The target is a bacterial SCP2 domain-containing protein.

Target sequence: MPEFPSVEWFRAAADLLNASDSFKRLGTCDAEMGVQVGDRYFEIDFEAFEVKDVKEIDAKRAEELDFVLVQSPEAWRAMIEDIQKNGRATHEYTLNSLDLRSAEEFARGKDYHRRDTFYRFNQTFQEFFDMAAKIPTTFPAGVA

Starting nanobody, numbered sequentially along the chain: EVQLVESGGGLVQAGGSLRLSCVASGITISGNLMAWYRQPPGNERDWVATIHGDSARYADSVKGRFTVSRDNAKNTLYLQMNSLEPEDTATYYCWDFGNKIWGQGTLVTVSS

Folding the sequences together gives this model.
Amino acid sequence: MPEFPSVEWFRAAADLLNASDSFKRLGTCDAEMGVQVGDRYFEIDFEAFEVKDVKEIDAKRAEELDFVLVQSPEAWRAMIEDIQKNGRATHEYTLNSLDLRSAEEFARGKDYHRRDTFYRFNQTFQEFFDMAAKIPTTFPAGVA
Amino acid sequence: EVQLVESGGGLVQAGGSLRLSCVASGITISGNLMAWYRQPPGNERDWVATIHGDSARYADSVKGRFTVSRDNAKNTLYLQMNSLEPEDTATYYCWDFGNKIWGQGTLVTVSS
């Protein structure tokens, strides 16, 4: 069972999304999406009609991406569990809702023009995370 | 050469059962993330179930009726389909995420 977070988990989400007809209907997306969970960073590269690459990166590389999604490990787990329970994110747990409710920015980036990519392709990134409904998932011990 | 071969499809009456097999050759599927998909005639390919190790997730339309399992000694993935309905008529495919390969598919026809 792939653990969240891990390259294996994000690659499973990417593979499921790439096989999805709804993803193709959303149109092209070119974006370097980062995901920060605790002290670990991941890069998911969208190119045209596919997720082209998934890799674990360091904090320095993460600062160079279009944006990085940031919340606590507990909040990431809650979001994934909501998707798994309901088949997709409920209103409370959509990326847009998490961004609107965050006391700090959820989608972060040094260059605000590049960070705008999060908003421009928001539905594409939401469909990526909605693939969690299809992934048998474990979480690290001690995450509540 | 890496290959997945599905078998076990056929004609069955509504309410019946079938067990599909997906035999892997040229790779070992033990512990791999794998899936079953189906393509109804004239429609898009739909996700049915995903398995990793002993854990699985199912599409709502098949939950409680279908069970995915694997036999690592036989390098084989199974789909047990119970309480079949005409809407389950499709070509069923297995997919290996690690090697990114599809099988050739096996046709299941459920008559009313």

All structures and outcomes here come from computational prediction rather than measurement, and real binding may differ.

Problem 1. The starting nanobody is the first template, meaning the best design so far. What does Thr50Lys/Phe97Tyr, in CDR2 and CDR3, do to it?

Solution. Computed binding goes down sharply. In the template, Thr50 hydrogen-bonds to the backbone of target Lys134 and rests on Pro136, while binder Phe97 lies against target Asp15 and Leu16. The variant cannot be placed reliably, so its contacts are unknown and neither mutation can be singled out.

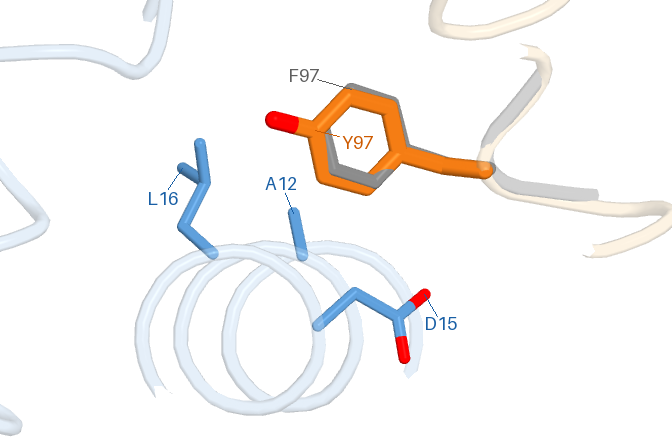
Phe97Tyr is overlaid near target Ala12, Asp15 and Leu16, with the old side chain gray, the new one orange and target residues blue. The close-ups each come from a single predicted structure, whose polar contacts are dashed; the text goes by what most predictions agree on, which may be fewer bonds.

Problem 2. How does the CDR3 pair Phe97Leu/Gly98Lys compare with the template?

Solution. It is predicted to strengthen binding and becomes the template. Leu97 keeps the contact with target Leu16 but leaves Asp15, and position 98 has no lasting contact before or after. Binder Trp95 gains packing against target Ala19, and binder Lys100 forms a salt bridge with target Asp15. The smaller leucine may let the loop settle against this helix, though the two mutations are not tested separately.

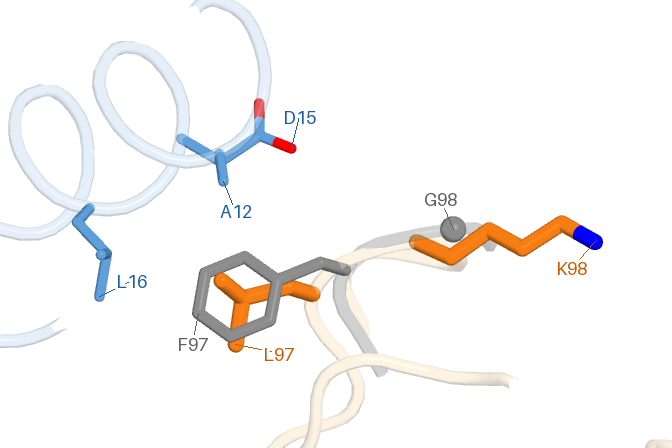
Phe97Leu/Gly98Lys is shown with target Ala12, Asp15 and Leu16.

Problem 3. What follows from His52Met/Ala56Trp/Arg57Leu in CDR2?

Solution. Computed binding falls steeply, and the template stays. Arg57 hydrogen-bonds to the backbones of target Gln84 and Ala133, whereas leucine keeps only the packing on target Lys134 through Pro136. Met52 loses histidine's hydrogen bond to target Met1, and Trp56, like alanine, only grazes target Pro136. The binder's Lys100 salt bridge also disappears. Losing so much polar anchoring probably explains the drop.

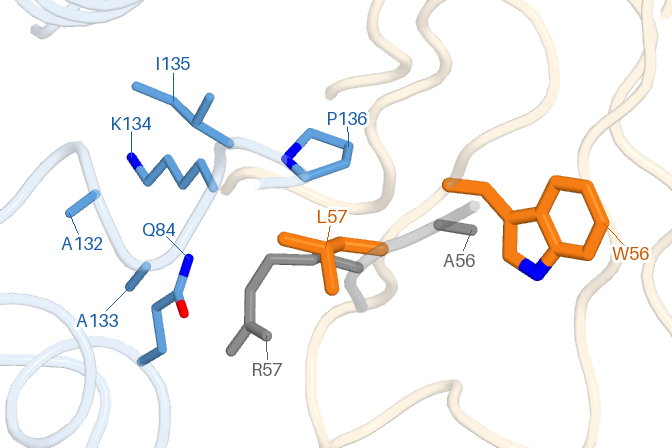
Ala56Trp/Arg57Leu is shown with target Gln84 and Ala132 through Pro136.

Problem 4. This step makes Thr50Ala/His52Asp/Leu97Asp across CDR2 and CDR3. What is the effect?

Solution. It is predicted to weaken binding greatly and is discarded. In the template, these positions touch target Lys134, Pro136, Met1, Pro2 and Leu16. The variant docks differently, with Asp52 forming a salt bridge to target Arg101 and binder Asp97 hydrogen-bonding to target Thr94 and Asn96. The new charges plausibly suit the original, largely nonpolar patches poorly.

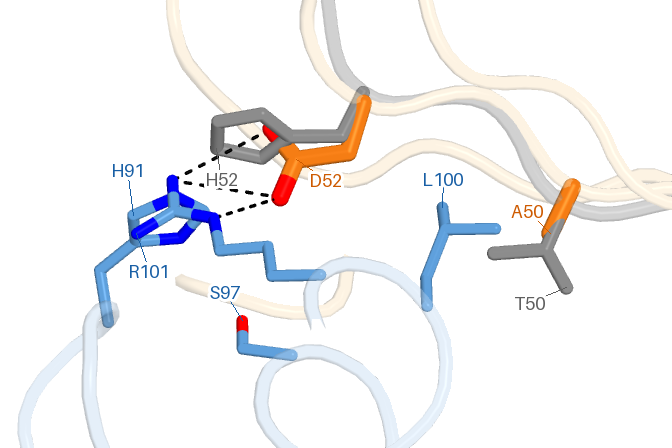
Thr50Ala/His52Asp is shown with the two designs overlaid near target His91, Ser97, Leu100 and Arg101.

Problem 5. What does Gly53Asp in CDR2 do by itself?

Solution. Computed binding goes up, and Asp53 joins the template. Glycine has no steady partner, and aspartate only brushes target Met1, so the contacts hardly explain the gain. Replacing a flexible glycine may steady the loop.

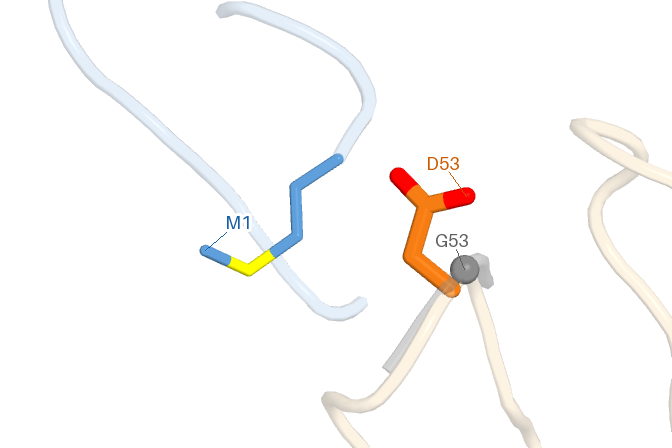
Gly53Asp is shown beside target Met1.

Problem 6. How does Ser55Lys, also in CDR2, fare?

Solution. Predicted binding is essentially unchanged, so Ser55 stays. Both side chains lie against target Met1, and the added length and charge find no new partner.

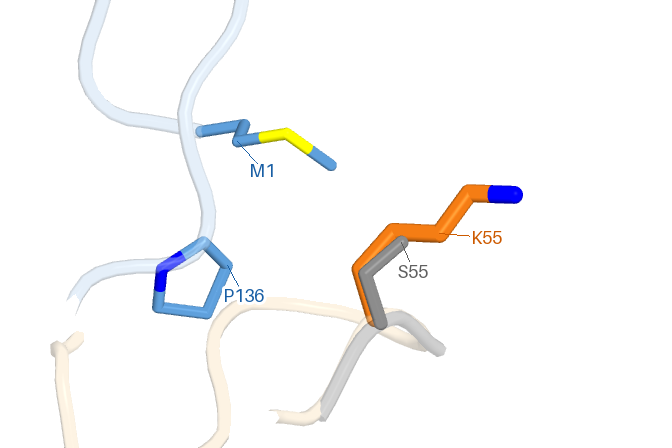
Ser55Lys is shown with target Met1 and Pro136.

Problem 7. What happens when CDR3 receives Trp95Lys/Leu97Glu?

Solution. The pair is predicted to weaken binding severely and is not kept. In the template, Trp95 covers target Asp15, Leu16 and Ala19, and binder Leu97 also meets that leucine. No dependable arrangement emerges for the variant. Charged side chains are probably poor substitutes here, since burying them against leucine and alanine means giving up favorable contact with water.

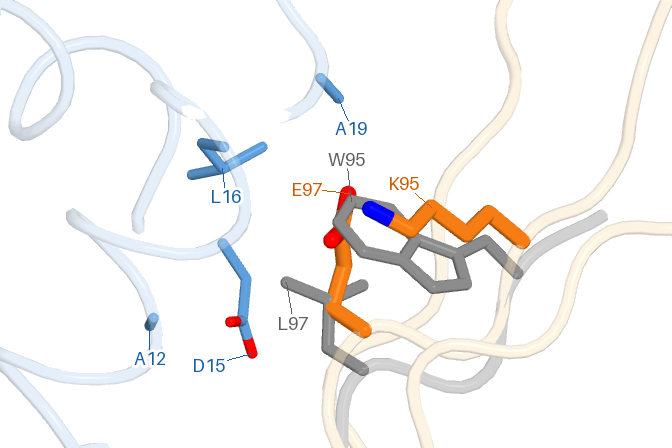
Trp95Lys/Leu97Glu is shown with target Ala12, Asp15, Leu16 and Ala19.

Problem 8. What is the result of Asn32Arg/Leu33Phe/His52Gly, spanning CDR1 and CDR2?

Solution. Computed binding drops a long way, leaving the template in place. Leu33 only skims target Ala12 and Pro136, while phenylalanine packs against both and against target Ile135. Position 32 has no steady contact either way. Gly52, however, gives up histidine's hydrogen bond to target Met1 and its packing on Met1 and Pro2, which may leave a gap at the start of the target chain.

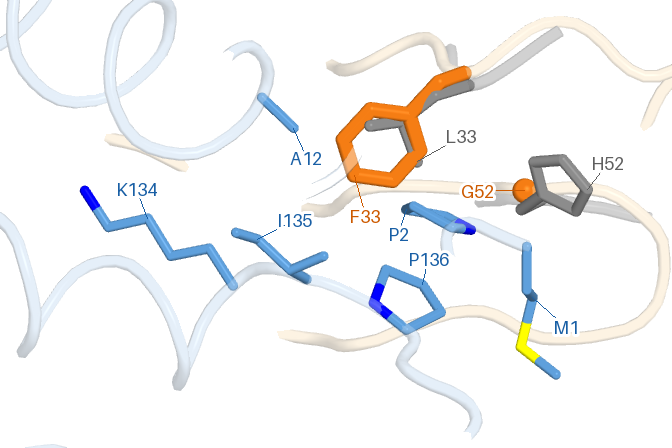
Leu33Phe/His52Gly is shown with target Met1, Pro2, Ala12, Ile135 and Pro136.

Problem 9. How does Asn32Arg/Leu33Phe/His52Val compare with the template?

Solution. Computed binding holds about level, and the template is retained. Val52 packs against target Met1, Pro2 and Pro136, and binder Phe33 meets target Leu16, Ile135 and Pro136. Binder Asp53 now hydrogen-bonds to the target's Met1 backbone, as histidine does in the template, while binder Arg32 still has no steady partner. Only position 52 differs from step 8, so valine is much better than glycine here, probably because it fills the space.

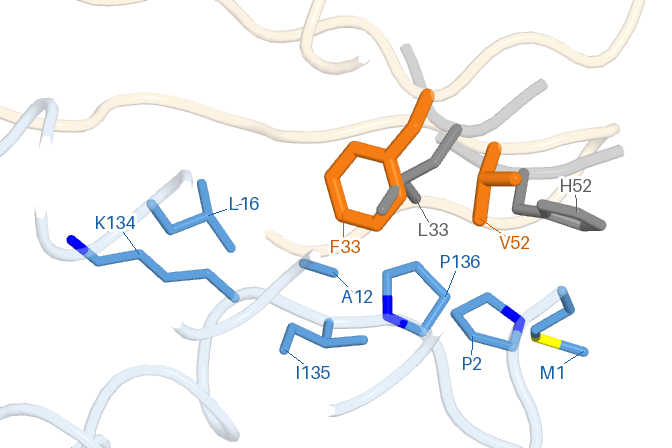
Leu33Phe/His52Val is shown with target Met1, Pro2, Leu16, Ile135 and Pro136.

Problem 10. What does Asp53Met/Ala56Phe/Arg57Trp do in CDR2?

Solution. It is predicted to weaken binding greatly and is dropped. The variant's position on the target is too uncertain to read contacts from. As in step 3, a bulky residue enters position 56 and Arg57 is removed. Losing arginine's hydrogen bonds to target Gln84 and Ala133 is a likely cause, but losing the binder's helpful Asp53 may also count.

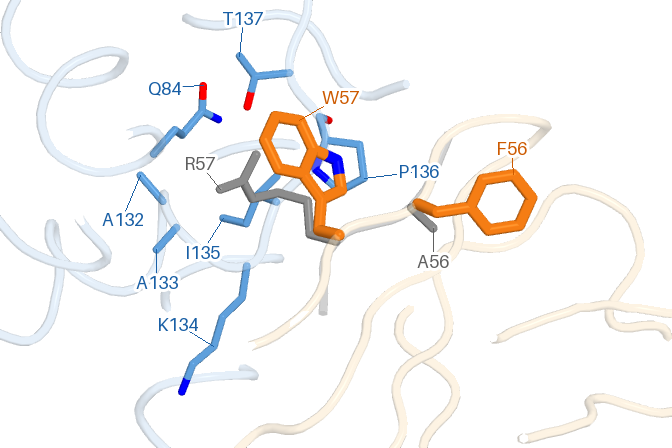
Ala56Phe/Arg57Trp is shown with target Gln84 and Ala132 through Thr137.

Problem 11. This step pairs a CDR2 mutation with one in CDR3, Ser55Ala/Asn99Thr. What results?

Solution. Computed binding scarcely moves, so the pair is not adopted. Ala55 touches target Met1 just as serine does, and neither asparagine nor threonine at position 99 engages the target steadily.

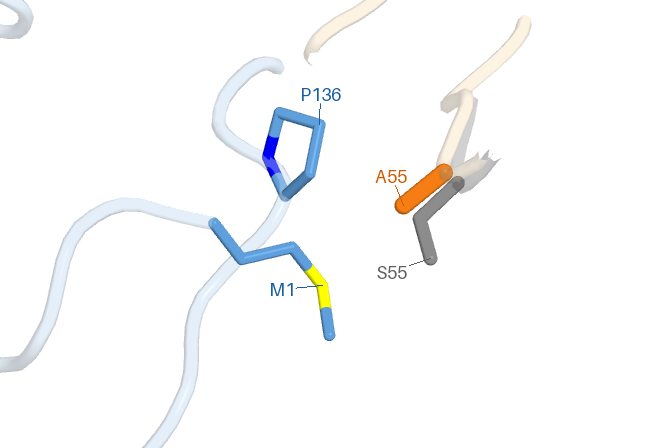
Ser55Ala is shown with target Met1 and Pro136.

Problem 12. What does Ser55Ala do alone?

Solution. It leaves predicted binding about the same, and the template stands. The contact with target Met1 persists, suggesting that the serine hydroxyl is dispensable. Comparison with step 11 also implies that Asn99Thr does little in that setting.

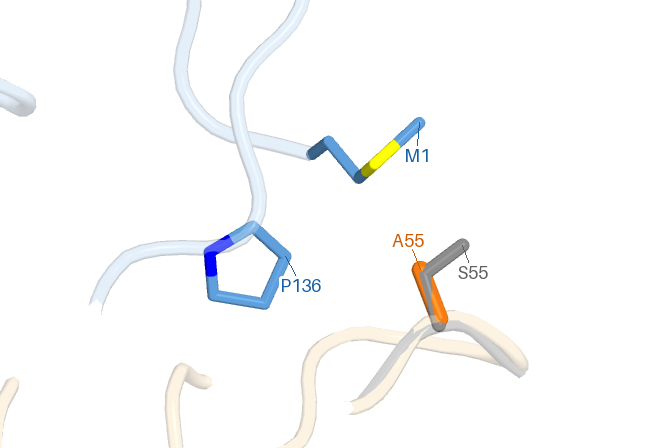
Ser55Ala is shown beside target Met1 and Pro136.

Problem 13. How does Leu33Phe/His52Val/Asn99Thr, with one mutation in each CDR, fare?

Solution. The combination is predicted to strengthen binding and becomes the template. In place of leucine's glancing contacts, Phe33 packs against target Pro2, Leu16, Ile135 and Pro136. Binder Val52 covers target Met1, Pro2 and Pro136, and binder Asp53 takes over histidine's hydrogen bond to the target's Met1 backbone. The binder's framework Arg45 adds a backbone hydrogen bond to target Asp21, its Ser55 reaches target Pro136, and its Leu97 leaves target Leu16.

Phenylalanine and valine seem to suit the nonpolar patch where the two ends of the target chain meet. Step 9 has the same pair without a gain, so keeping Asn32, adding Thr99 or both must matter. Neither binder position has a steady contact to explain why.

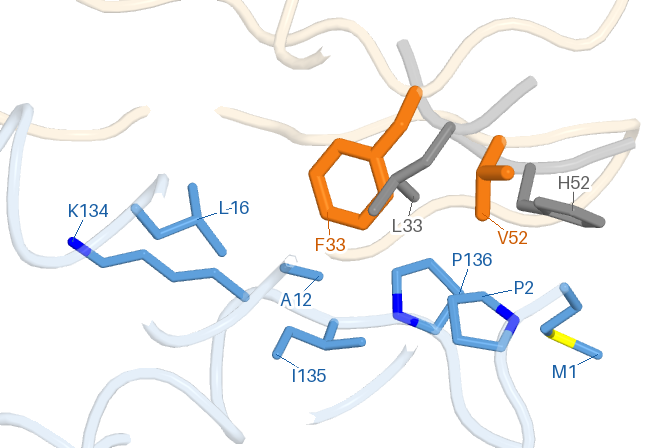
Leu33Phe/His52Val is shown among target Met1, Pro2, Leu16, Ile135 and Pro136.

Problem 14. What is the effect of Trp95Asn/Lys100Tyr in CDR3?

Solution. Computed binding goes far down, and the template is unchanged. No trustworthy placement is found for the variant. Asparagine is probably too small and polar to replace tryptophan over target Asp15, Leu16 and Ala19, and tyrosine cannot reproduce lysine's salt bridge to that aspartate. The share of each loss is unknown.

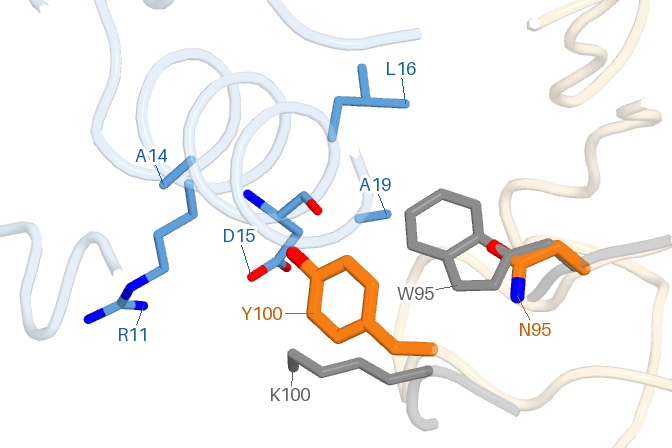
Trp95Asn/Lys100Tyr is overlaid near target Arg11, Ala14, Asp15, Leu16 and Ala19.

Problem 15. What does the single CDR3 mutation Leu97Tyr do?

Solution. It is predicted to weaken binding sharply, so Leu97 stays. Both residues pack against target Ala12 and Asp15, but binder Phe33 loses touch with target Pro2. That modest change does not fully explain so large a drop. The longer, hydroxyl-bearing ring may nudge the nanobody out of its best fit, which could also contribute in step 1.

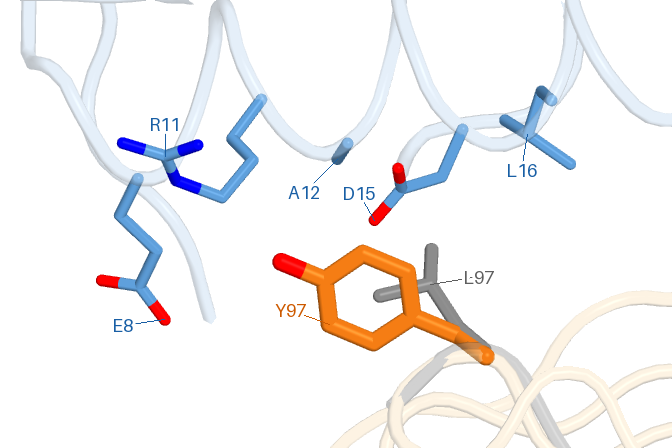
Leu97Tyr is shown with target Glu8, Arg11, Ala12, Asp15 and Leu16.

Problem 16. How does Ser55Ala/Arg57Tyr/Leu97Val, in CDR2 and CDR3, compare with the template?

Solution. Computed binding goes down, and the mutations are not kept. Tyr57 preserves arginine's packing but not its hydrogen bonds to target Gln84 and Ala133. The binder's shorter Val97 loses target Ala12 and only just reaches Asp15. Either loss could be responsible, and new contacts from binder Ala55 to target Met1 and from binder Phe33 to target Ala12 apparently do not compensate.

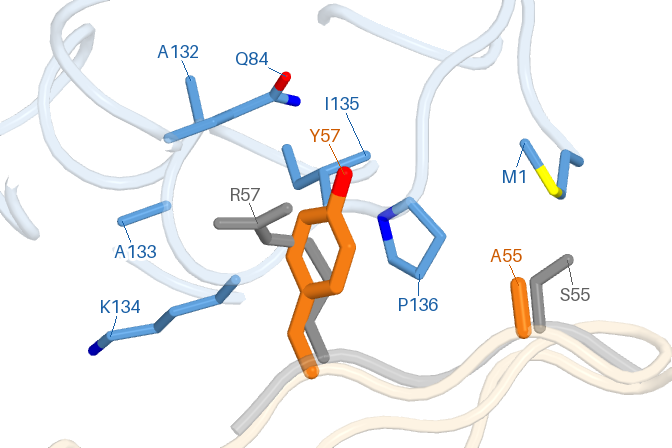
Ser55Ala/Arg57Tyr is shown with target Met1, Gln84 and Ala132 through Pro136.

The best design is the template from step 13, which carries Leu33Phe/His52Val/Gly53Asp/Phe97Leu/Gly98Lys/Asn99Thr and is predicted to bind far more strongly than the starting nanobody.

Final sequence: EVQLVESGGGLVQAGGSLRLSCVASGITISGNFMAWYRQPPGNERDWVATIVDDSARYADSVKGRFTVSRDNAKNTLYLQMNSLEPEDTATYYCWDLKTKIWGQGTLVTVSS

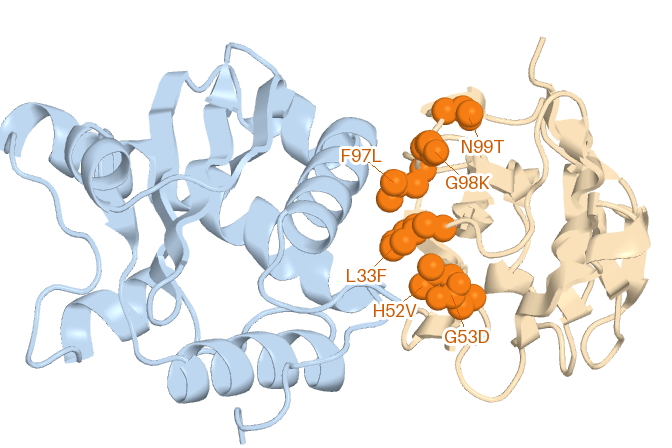
The whole final complex is shown with the target pale blue, the binder pale orange and side chains that differ from the start as orange spheres.

For this target, the predictions favor nonpolar packing bordered by polar anchors. On the patch around target Met1, Pro2, Ile135 and Pro136, they favor an aromatic binder residue at 33 together with a compact hydrophobic one at 52, with aspartate alongside at 53. Binder Arg57 and Thr50 hydrogen-bond to the target backbone nearby. Every variant replacing either has lower computed binding, although each carries other mutations too.

Along the target helix from Ala12 to Ala19, the predictions favor a broad tryptophan at binder position 95, a medium-sized leucine at 97 and a lysine at 100 to pair with target Asp15. The binder's framework adds contacts that no step tests, including Glu44 with target Arg25 and Trp47 with target Lys134. Binder position 55 accepts serine, alanine or lysine. The predictions argue against glycine at 52, tyrosine at 97, and combinations that put charge at 95 or 97 or trade the polar anchors for hydrophobic bulk.